The target is a toxin-antitoxin system YwqK family antitoxin from a Marinimicrobia bacterium.

Target sequence: MGKRLLFIALLVGFGCAKPINDETLIDKDGLKYHPDTNELYSGKVFKNRMGGKKEFEGSYKDGKKDGLWTDYHENGQKKSEGNHKDGKLDGLWTNWYENEQKSSEITYKNGKQYIIRTYKDGKREGLWTWWYANGQKFYEDIYKDGELIESKKWDRDGNLIED

Starting binder sequence: MLEDLIKIVKEAEKTKDYEKTIDELKKLLKKVKKTEKDKKKKKRLIKLILDLLDYYFKKAILQ

Predicted structure:
């Protein structure tokens, strides 16, 4: 009887735990600790701007950033969103201008960029970069108004390849 | 030009040589920009080629 009630309470409390203000966490050696318990923090966080609008929200696992993190512009629209794993940027990160149009998409693997896409007015604009799995650049393309205007290509050993 | 694009995609799926596919798509992109006179068809072809480039880039870096 008490074991099942405690189990249900833990699941409800843990899974629905109230986010805490990120500024109250204690940072020690790159890890976040709960200020009251001095334990590595696992749970949701937020930070509000002075006017009460959200600045960011996310979560920690064992004191490291983990799961979905969302940052907001001062006008309340999303600024950036993506995942952390073990404190490192992981997977697709999307960035937006204040008008809700995409400004970039960056894909991370183990905290390192390996795809960069940039946009303006819904079109490819600026630097588009891909890397090989070994960390060497593959292609570096430049777009303007949706049109490819320059391209550089490397082999897996890091040598620039001429057209 | 659409015919050339279809050939490139079919060859890519047969050989799985995505780096060559990227090179061929870029060559076709240059050809379309220089030679296609129909503005609507040109715009559609360029968009399709750019979408395929993104697809094959992702395939190439995963190999």
């Amino acid at each position: 009887m008490g074991k099942r009630l405690l189990f249900i309470a833990l699941l409800v409390g843990f899974g629905c735990a109230k986010p805490i203000n990120d500024e109250t966490l204690i940072d020690k050696d790159g890890l976040k600790y709960h200020p009251d318990t001095n334990e590595l923090y696992s749970g949701k966080v937020f930070k509000n701007r002075m006017g009460g609008k959200k600045e960011f929200e996310g979560s920690y696992k064992d004191g490291k950033k983990d799961g979905l993190w969302t940052d907001y512009h001062e006008n309340g629209q999303k600024k950036s969103e993506g995942n952390h794993k073990d404190g490192k940027l992981d997977g697709l990160w999307t960035n937006w201008y204040e008008n809700e149009q995409k400004s970039s998409e960056i894909t991370y693997k183990n905290g390192k960029q390996y795809i960069i896409r940039t946009y303006k007015d819904g079109k490819r604009e600026g630097l588009w970069t891909w890397w090989y799995a070994n960390g060497q650049k593959f292609y570096e393309d430049i777009y303007k108004d949706g049109e490819l205007i320059e391209s550089k290509k490397w082999d897996r050993d890091g040598n620039l390849i001429e057209d | 030009m659409l015919e050339d694009l279809i050939k490139i995609v079919k060859e890519a799926e047969k050989t799985k040589d995505y780096e060559k596919t990227i090179d061929e798509l870029k060559k076709l992109l240059k050809k379309v920009k220089k030679t296609e006179k129909d503005k609507k068809k040109k715009k559609r072809l360029i968009k399709l080629i750019l979408d395929l480039l993104d697809y094959y880039f992702k395939k190439a870096i995963l190999q």

All structures and effects on binding described here are computed, not measured.

The first design makes the replacement p.Leu29Tyr in the binder's second helix, and predicted affinity rises. Leucine here rests against target Leu148. Tyrosine keeps that contact and adds a hydrogen bond to the Leu148 backbone, which probably accounts for the gain. This design becomes the parent sequence, the best so far, on which further replacements are made and judged.

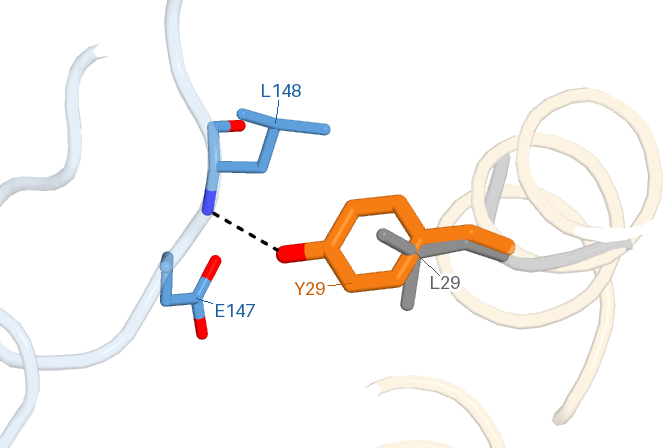
Binder p.Leu29Tyr beside target Glu147 and Leu148, with the old side chain gray, the new one orange and target residues blue. The close-ups each come from a single predicted structure, whose polar contacts are dashed; the text follows the consensus of the predictions, so the two can differ.

With p.Lys58Tyr, in the third helix, predicted affinity is essentially unchanged. The lysine holds its positive charge near target Arg117, whereas tyrosine is neutral and leans on target Ile115. That sounds like a good exchange, and the contacts do not explain why it earns nothing. The parent sequence keeps Lys58.

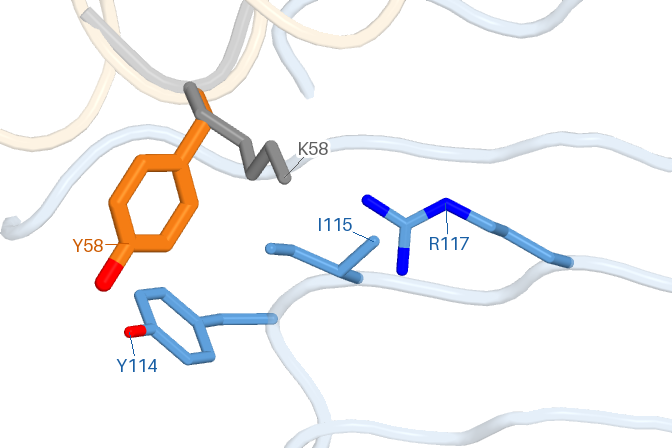
Binder p.Lys58Tyr with target Tyr114, Ile115 and Arg117.

Back in the second helix, p.Lys26His raises predicted affinity. Lysine lies against target Tyr139, forms a salt bridge with Asp141 and hydrogen-bonds to Ser151. Histidine fits against both Tyr139 and Asp141 and hydrogen-bonds to the aspartate. Elsewhere, binder Asp23 settles against target Lys153, while binder Ala60 and Ile61 lose contact with target Phe138. A compact polar ring seems to suit this site better than a flexible charged chain, and His26 is carried forward.

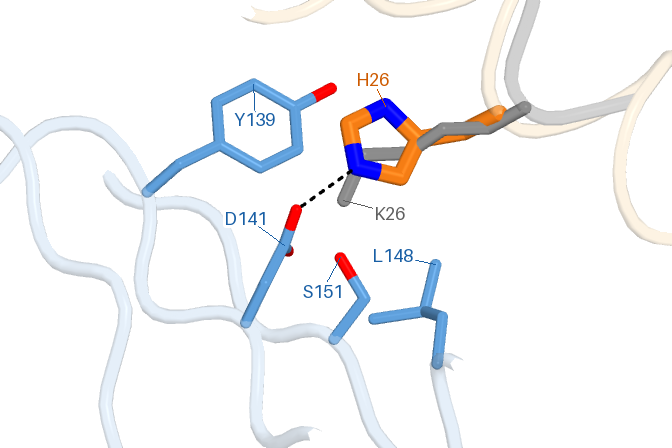
Binder p.Lys26His among target Tyr139, Asp141, Leu148 and Ser151.

The next design combines p.Glu19Gln in the second helix with p.Leu50Met and p.Asp51Ser in the third, and predicted affinity falls. Binder Gln19 still meets target Phe138 but cannot make glutamate's salt bridge to Arg156. Methionine reproduces leucine's contacts with target Arg124 and Tyr143, and binder residue 51 only grazes Arg124 in either form. The lost charge pair is the obvious suspect, although no replacement is isolated here. None is kept.

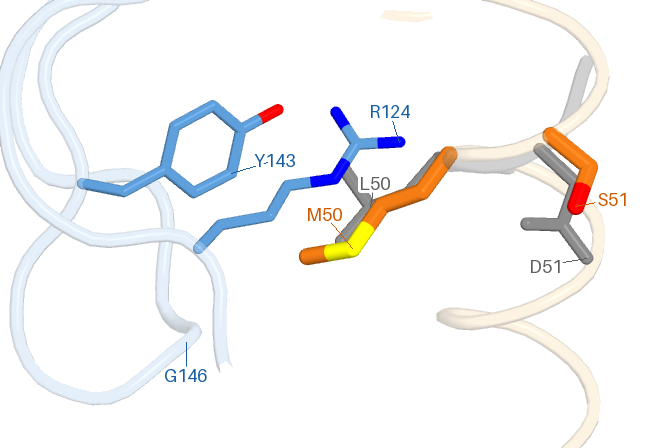
Binder p.Leu50Met and p.Asp51Ser near target Arg124, Tyr143 and Gly146.

When p.Leu50Ala is made alone, predicted affinity rises. Alanine still sits against target Arg124 and Tyr143, and the backbone hydrogen bond to Arg124 survives. Binder Asp51 now forms a salt bridge with that arginine and binder Ile46 reaches target Glu147, though binder Asp23 fits less closely against target Lys153. The smaller side chain may let the third helix seat more snugly. Ala50 joins the parent sequence.

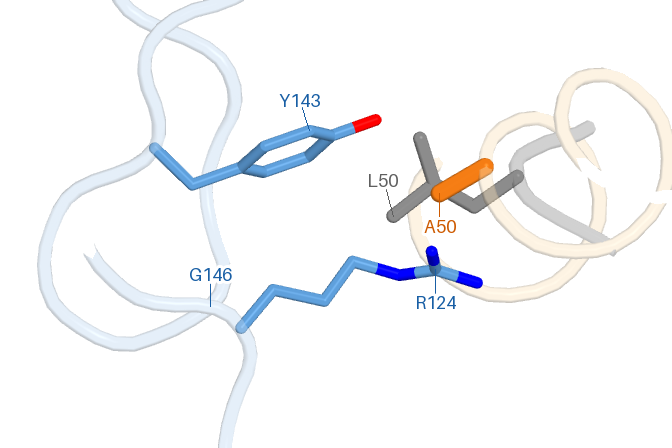
Binder p.Leu50Ala with target Arg124, Tyr143 and Gly146.

Further along that helix comes p.Phe57Ser, and predicted affinity falls sharply. Phenylalanine nestles among the target's aromatic Trp130, Phe138 and Tyr139. Serine touches and hydrogen-bonds to Trp130 but leaves the other rings behind. The binder shifts: its Lys33 and Ile46 let go of target Glu147, and its Ala50 loses the backbone bond to target Arg124. A new bond from Lys33 to the target's Ile149 backbone does not compensate. Phe57 appears to be a hydrophobic anchor, and it stays.

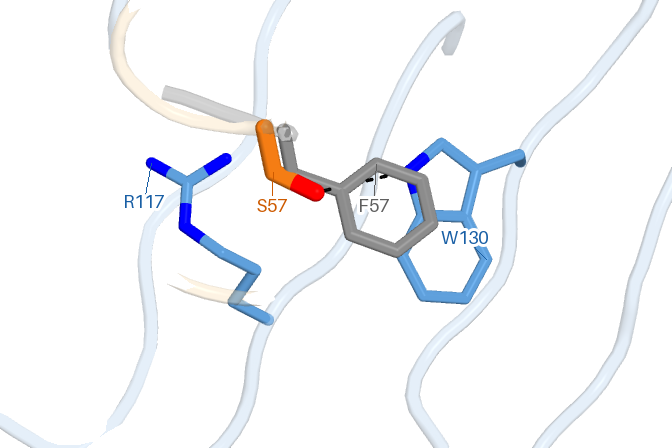
Binder p.Phe57Ser with target Arg117 and Trp130, the old binder superposed on the new pose.

The replacement p.Ile22Ser, in the second helix, lowers predicted affinity. Isoleucine covers target Phe138 and Tyr139, while serine only brushes Tyr139, and binder His26 loses its close fit against target Asp141. Binder Lys58, Ala60 and Ile61 pick up contacts with target Ile115, Phe138 and Trp131, respectively, but these apparently cannot substitute for nonpolar bulk over the aromatic rings. The parent sequence is unchanged.

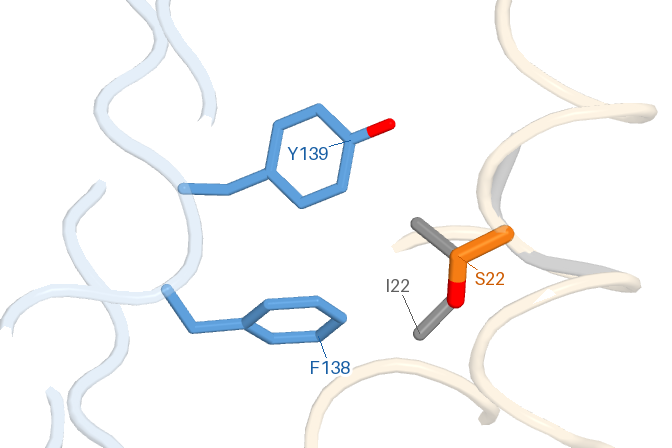
Binder p.Ile22Ser opposite target Phe138 and Tyr139.

For p.His26Phe, the result is a large fall in predicted affinity. In the current parent sequence, histidine lies against target Tyr139 and Asp141 and hydrogen-bonds to both Asp141 and Ser151. The variant cannot be placed reliably on the target, so its contacts are unknown. Phenylalanine lacks the ring nitrogens that make those bonds, which is a plausible cause. His26 remains.

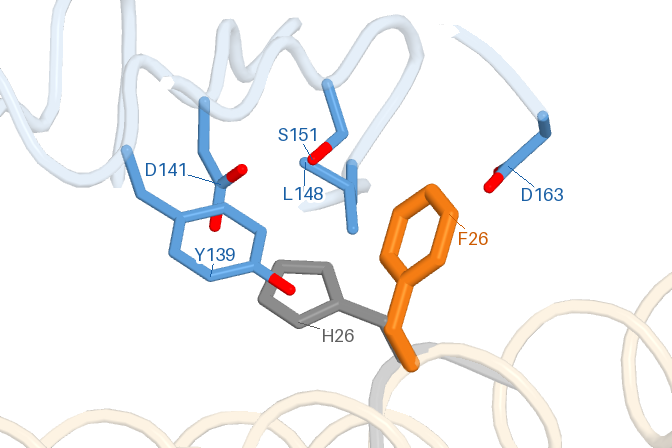
Binder p.His26Phe, overlaid on the earlier design's pose, with target Tyr139, Asp141, Leu148, Ser151 and Asp163.

The following design carries p.Glu19Asp, and its predicted affinity falls. Both acids touch target Phe138 and form a salt bridge with Arg156, so the contacts offer no clear explanation. Aspartate is one methylene shorter and perhaps makes the same interactions with poorer geometry. Glutamate is retained.

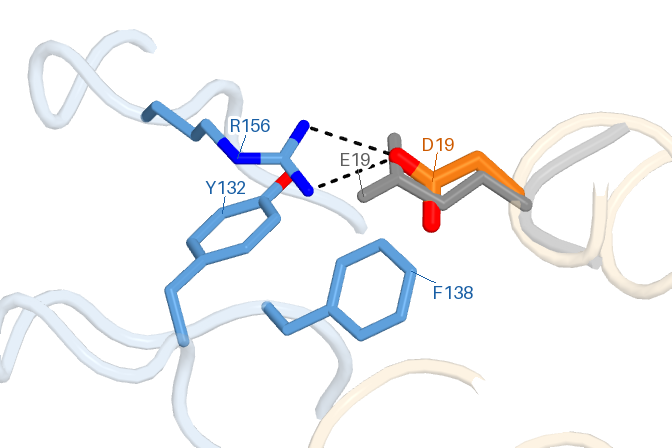
Binder p.Glu19Asp near target Tyr132, Phe138 and Arg156.

In the third helix, p.Asp54Asn makes predicted affinity fall steeply. The aspartate's salt bridge to target Arg117 becomes a hydrogen bond from a neutral amide. Because the two side chains are almost the same size and shape, this points to the negative charge itself as the thing that matters. The parent sequence keeps Asp54.

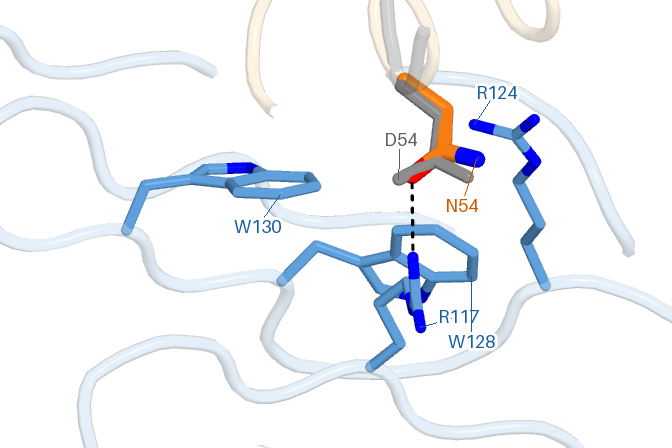
Binder p.Asp54Asn with target Arg117, Arg124, Trp128 and Trp130.

After p.Asp23Phe, in the second helix, predicted affinity holds about level. Aspartate hydrogen-bonds to target Tyr139 and pairs with Lys153, whereas phenylalanine makes only glancing contact with Tyr139. Not every salt bridge is equally valuable, it seems: this one may do little more than repay the cost of taking its charges out of water. The replacement is not adopted.

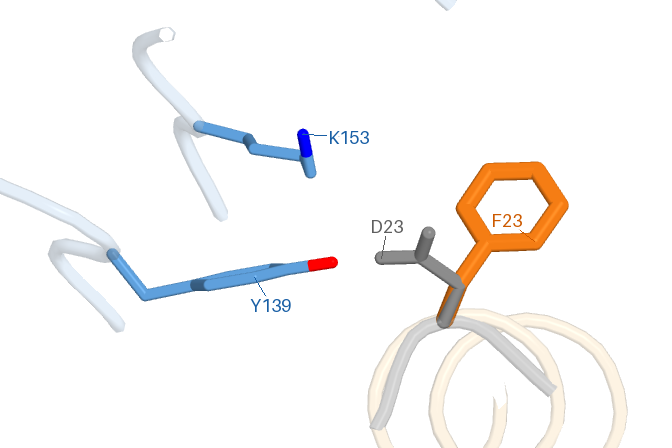
Binder p.Asp23Phe beside target Tyr139 and Lys153.

Another design brings together p.Asp23Tyr, p.Glu24Leu and p.Lys58Glu, and predicted affinity rises. On the binder's second helix, Tyr23 gives up aspartate's polar bonds and just skims target Tyr139 and Lys153, while binder position 24 has no persistent partner before or after. On the third helix, Glu58 turns a like-charge encounter with target Arg117 into a salt bridge. That reversal is an attractive explanation, and would fit neutral tyrosine having made no difference there, but it is never tested alone. All three replacements enter the parent sequence.

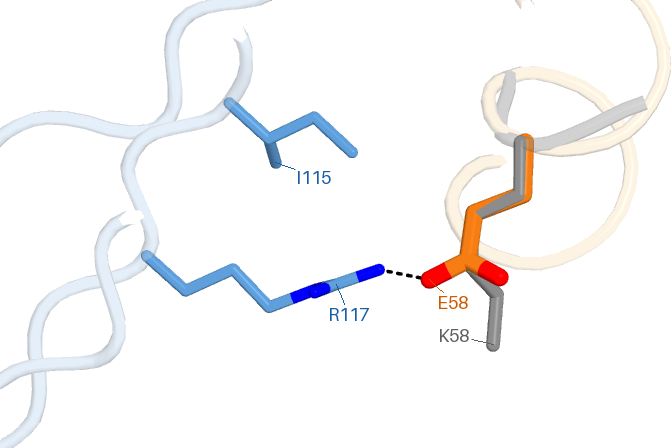
Binder p.Lys58Glu with target Ile115 and Arg117.

On this background, p.Ile22Ala causes a large fall in predicted affinity. Like serine, alanine loses target Phe138, scarcely reaches Tyr139 and loosens the fit of binder His26 against target Asp141. The third helix again gains contacts with target Ile115, Trp131 and Phe138, to no avail. Since small polar and small nonpolar residues both do worse, lost volume is the likely common cause. Ile22 stays.

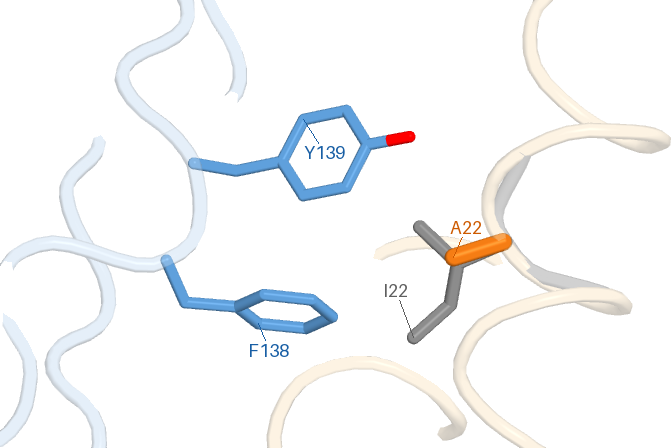
Binder p.Ile22Ala opposite target Phe138 and Tyr139.

Near the binder's C terminus, p.Leu62Met leaves predicted affinity much as it was. Leucine has only a marginal contact with target Tyr114, and methionine makes no lasting contact at all, suggesting that this edge position contributes little. The parent sequence stands.

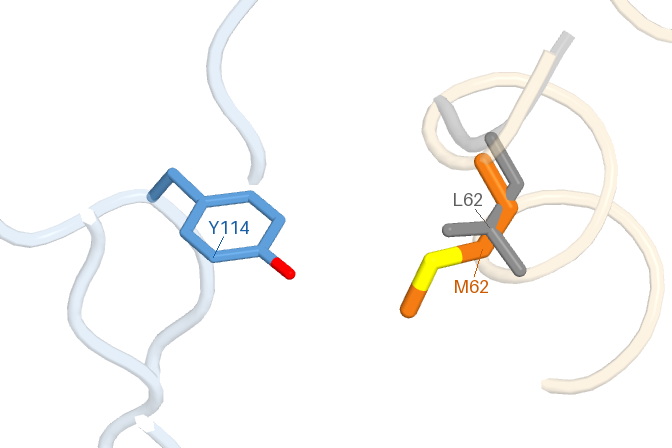
Binder p.Leu62Met near target Tyr114.

A design pairing p.Ile22Ala with the third-helix replacements p.Lys39Glu and p.Lys41Ile sees predicted affinity fall heavily. Binder positions 39 and 41 do not engage the target consistently in either form. The contact changes repeat those of p.Ile22Ala alone, including the lost cover over target Phe138 and Tyr139, so the alanine is probably sufficient to explain the result. The design is set aside.

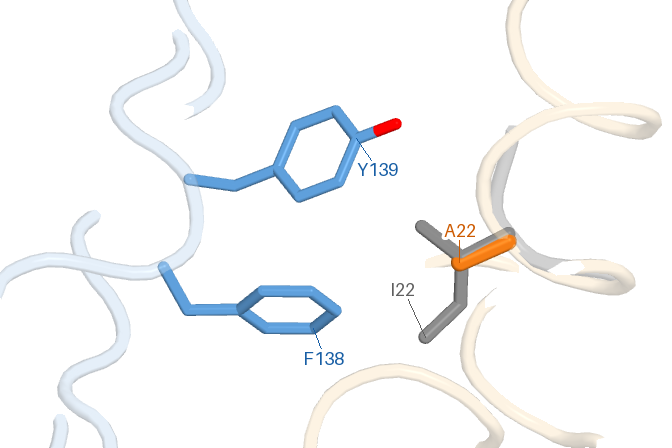
Binder p.Ile22Ala in the combined design, with target Phe138 and Tyr139.

With p.His26Tyr, predicted affinity falls a long way. Tyrosine keeps the contacts with target Tyr139 and Asp141, still hydrogen-bonds to Asp141, and also presses against Leu148 and Ser151. However, the hydrogen bond to Ser151 disappears, and binder Ile46, Ala50 and Asp54 lose their packing against target Glu147, Tyr143 and Arg117, respectively. Taken with phenylalanine, this suggests that a larger ring cannot reproduce histidine's fit and bonding, even when it touches more of the target. Histidine is kept.

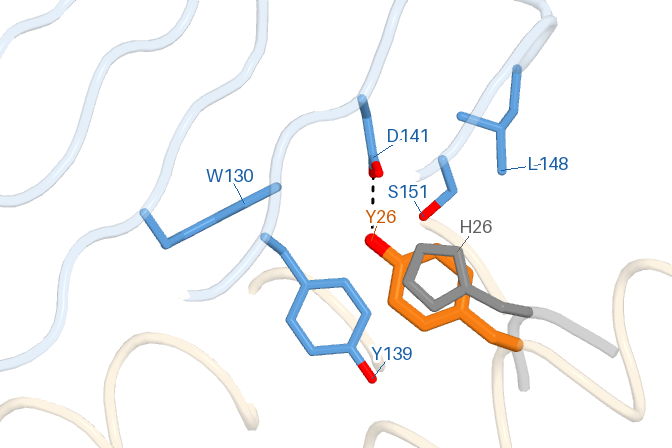
Binder p.His26Tyr among target Trp130, Tyr139, Asp141, Leu148 and Ser151.

The best design overall therefore carries p.Asp23Tyr, p.Glu24Leu, p.Lys26His, p.Leu29Tyr, p.Leu50Ala and p.Lys58Glu. Its predicted affinity is far above that of the starting binder, and its interface is modelled with confidence.

Final binder sequence: MLEDLIKIVKEAEKTKDYEKTIYLLHKLYKKVKKTEKDKKKKKRLIKLIADLLDYYFEKAILQ

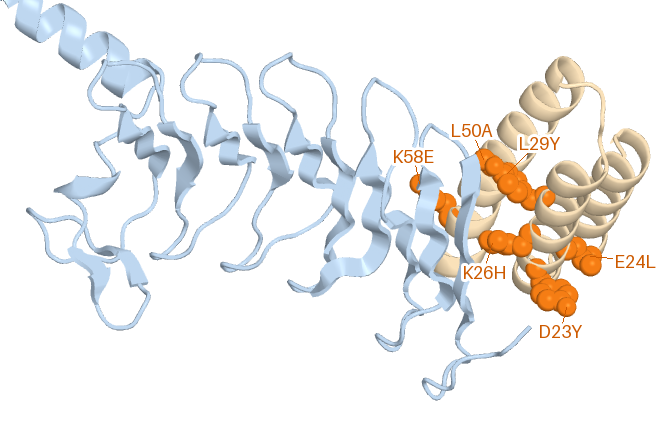
The whole final complex, with the target pale blue, the binder pale orange and side chains that differ from the start as orange spheres.

The predictions favor a binder that lays two helices across the target's strands, with bulky hydrophobic side chains, Ile22 and Phe57, over the target's aromatic patch of Trp130, Phe138 and Tyr139. Beside this core, they favor a compact hydrogen-bonding histidine at binder position 26 for target Asp141 and Ser151, a tyrosine at 29 to reach the backbone of target Leu148, and a small alanine at 50 against target Arg124 and Tyr143. The target's arginines are best met by acids: binder Asp54 above all, and probably Glu58, for Arg117; Glu19 for Arg156; and, less certainly, Asp51 for Arg124. Binder positions 23 and 62 look tolerant. The changes to avoid, on these predictions, are shrinking residue 22 or 57, putting a larger aromatic ring at 26, neutralizing 54 and shortening the acid at 19.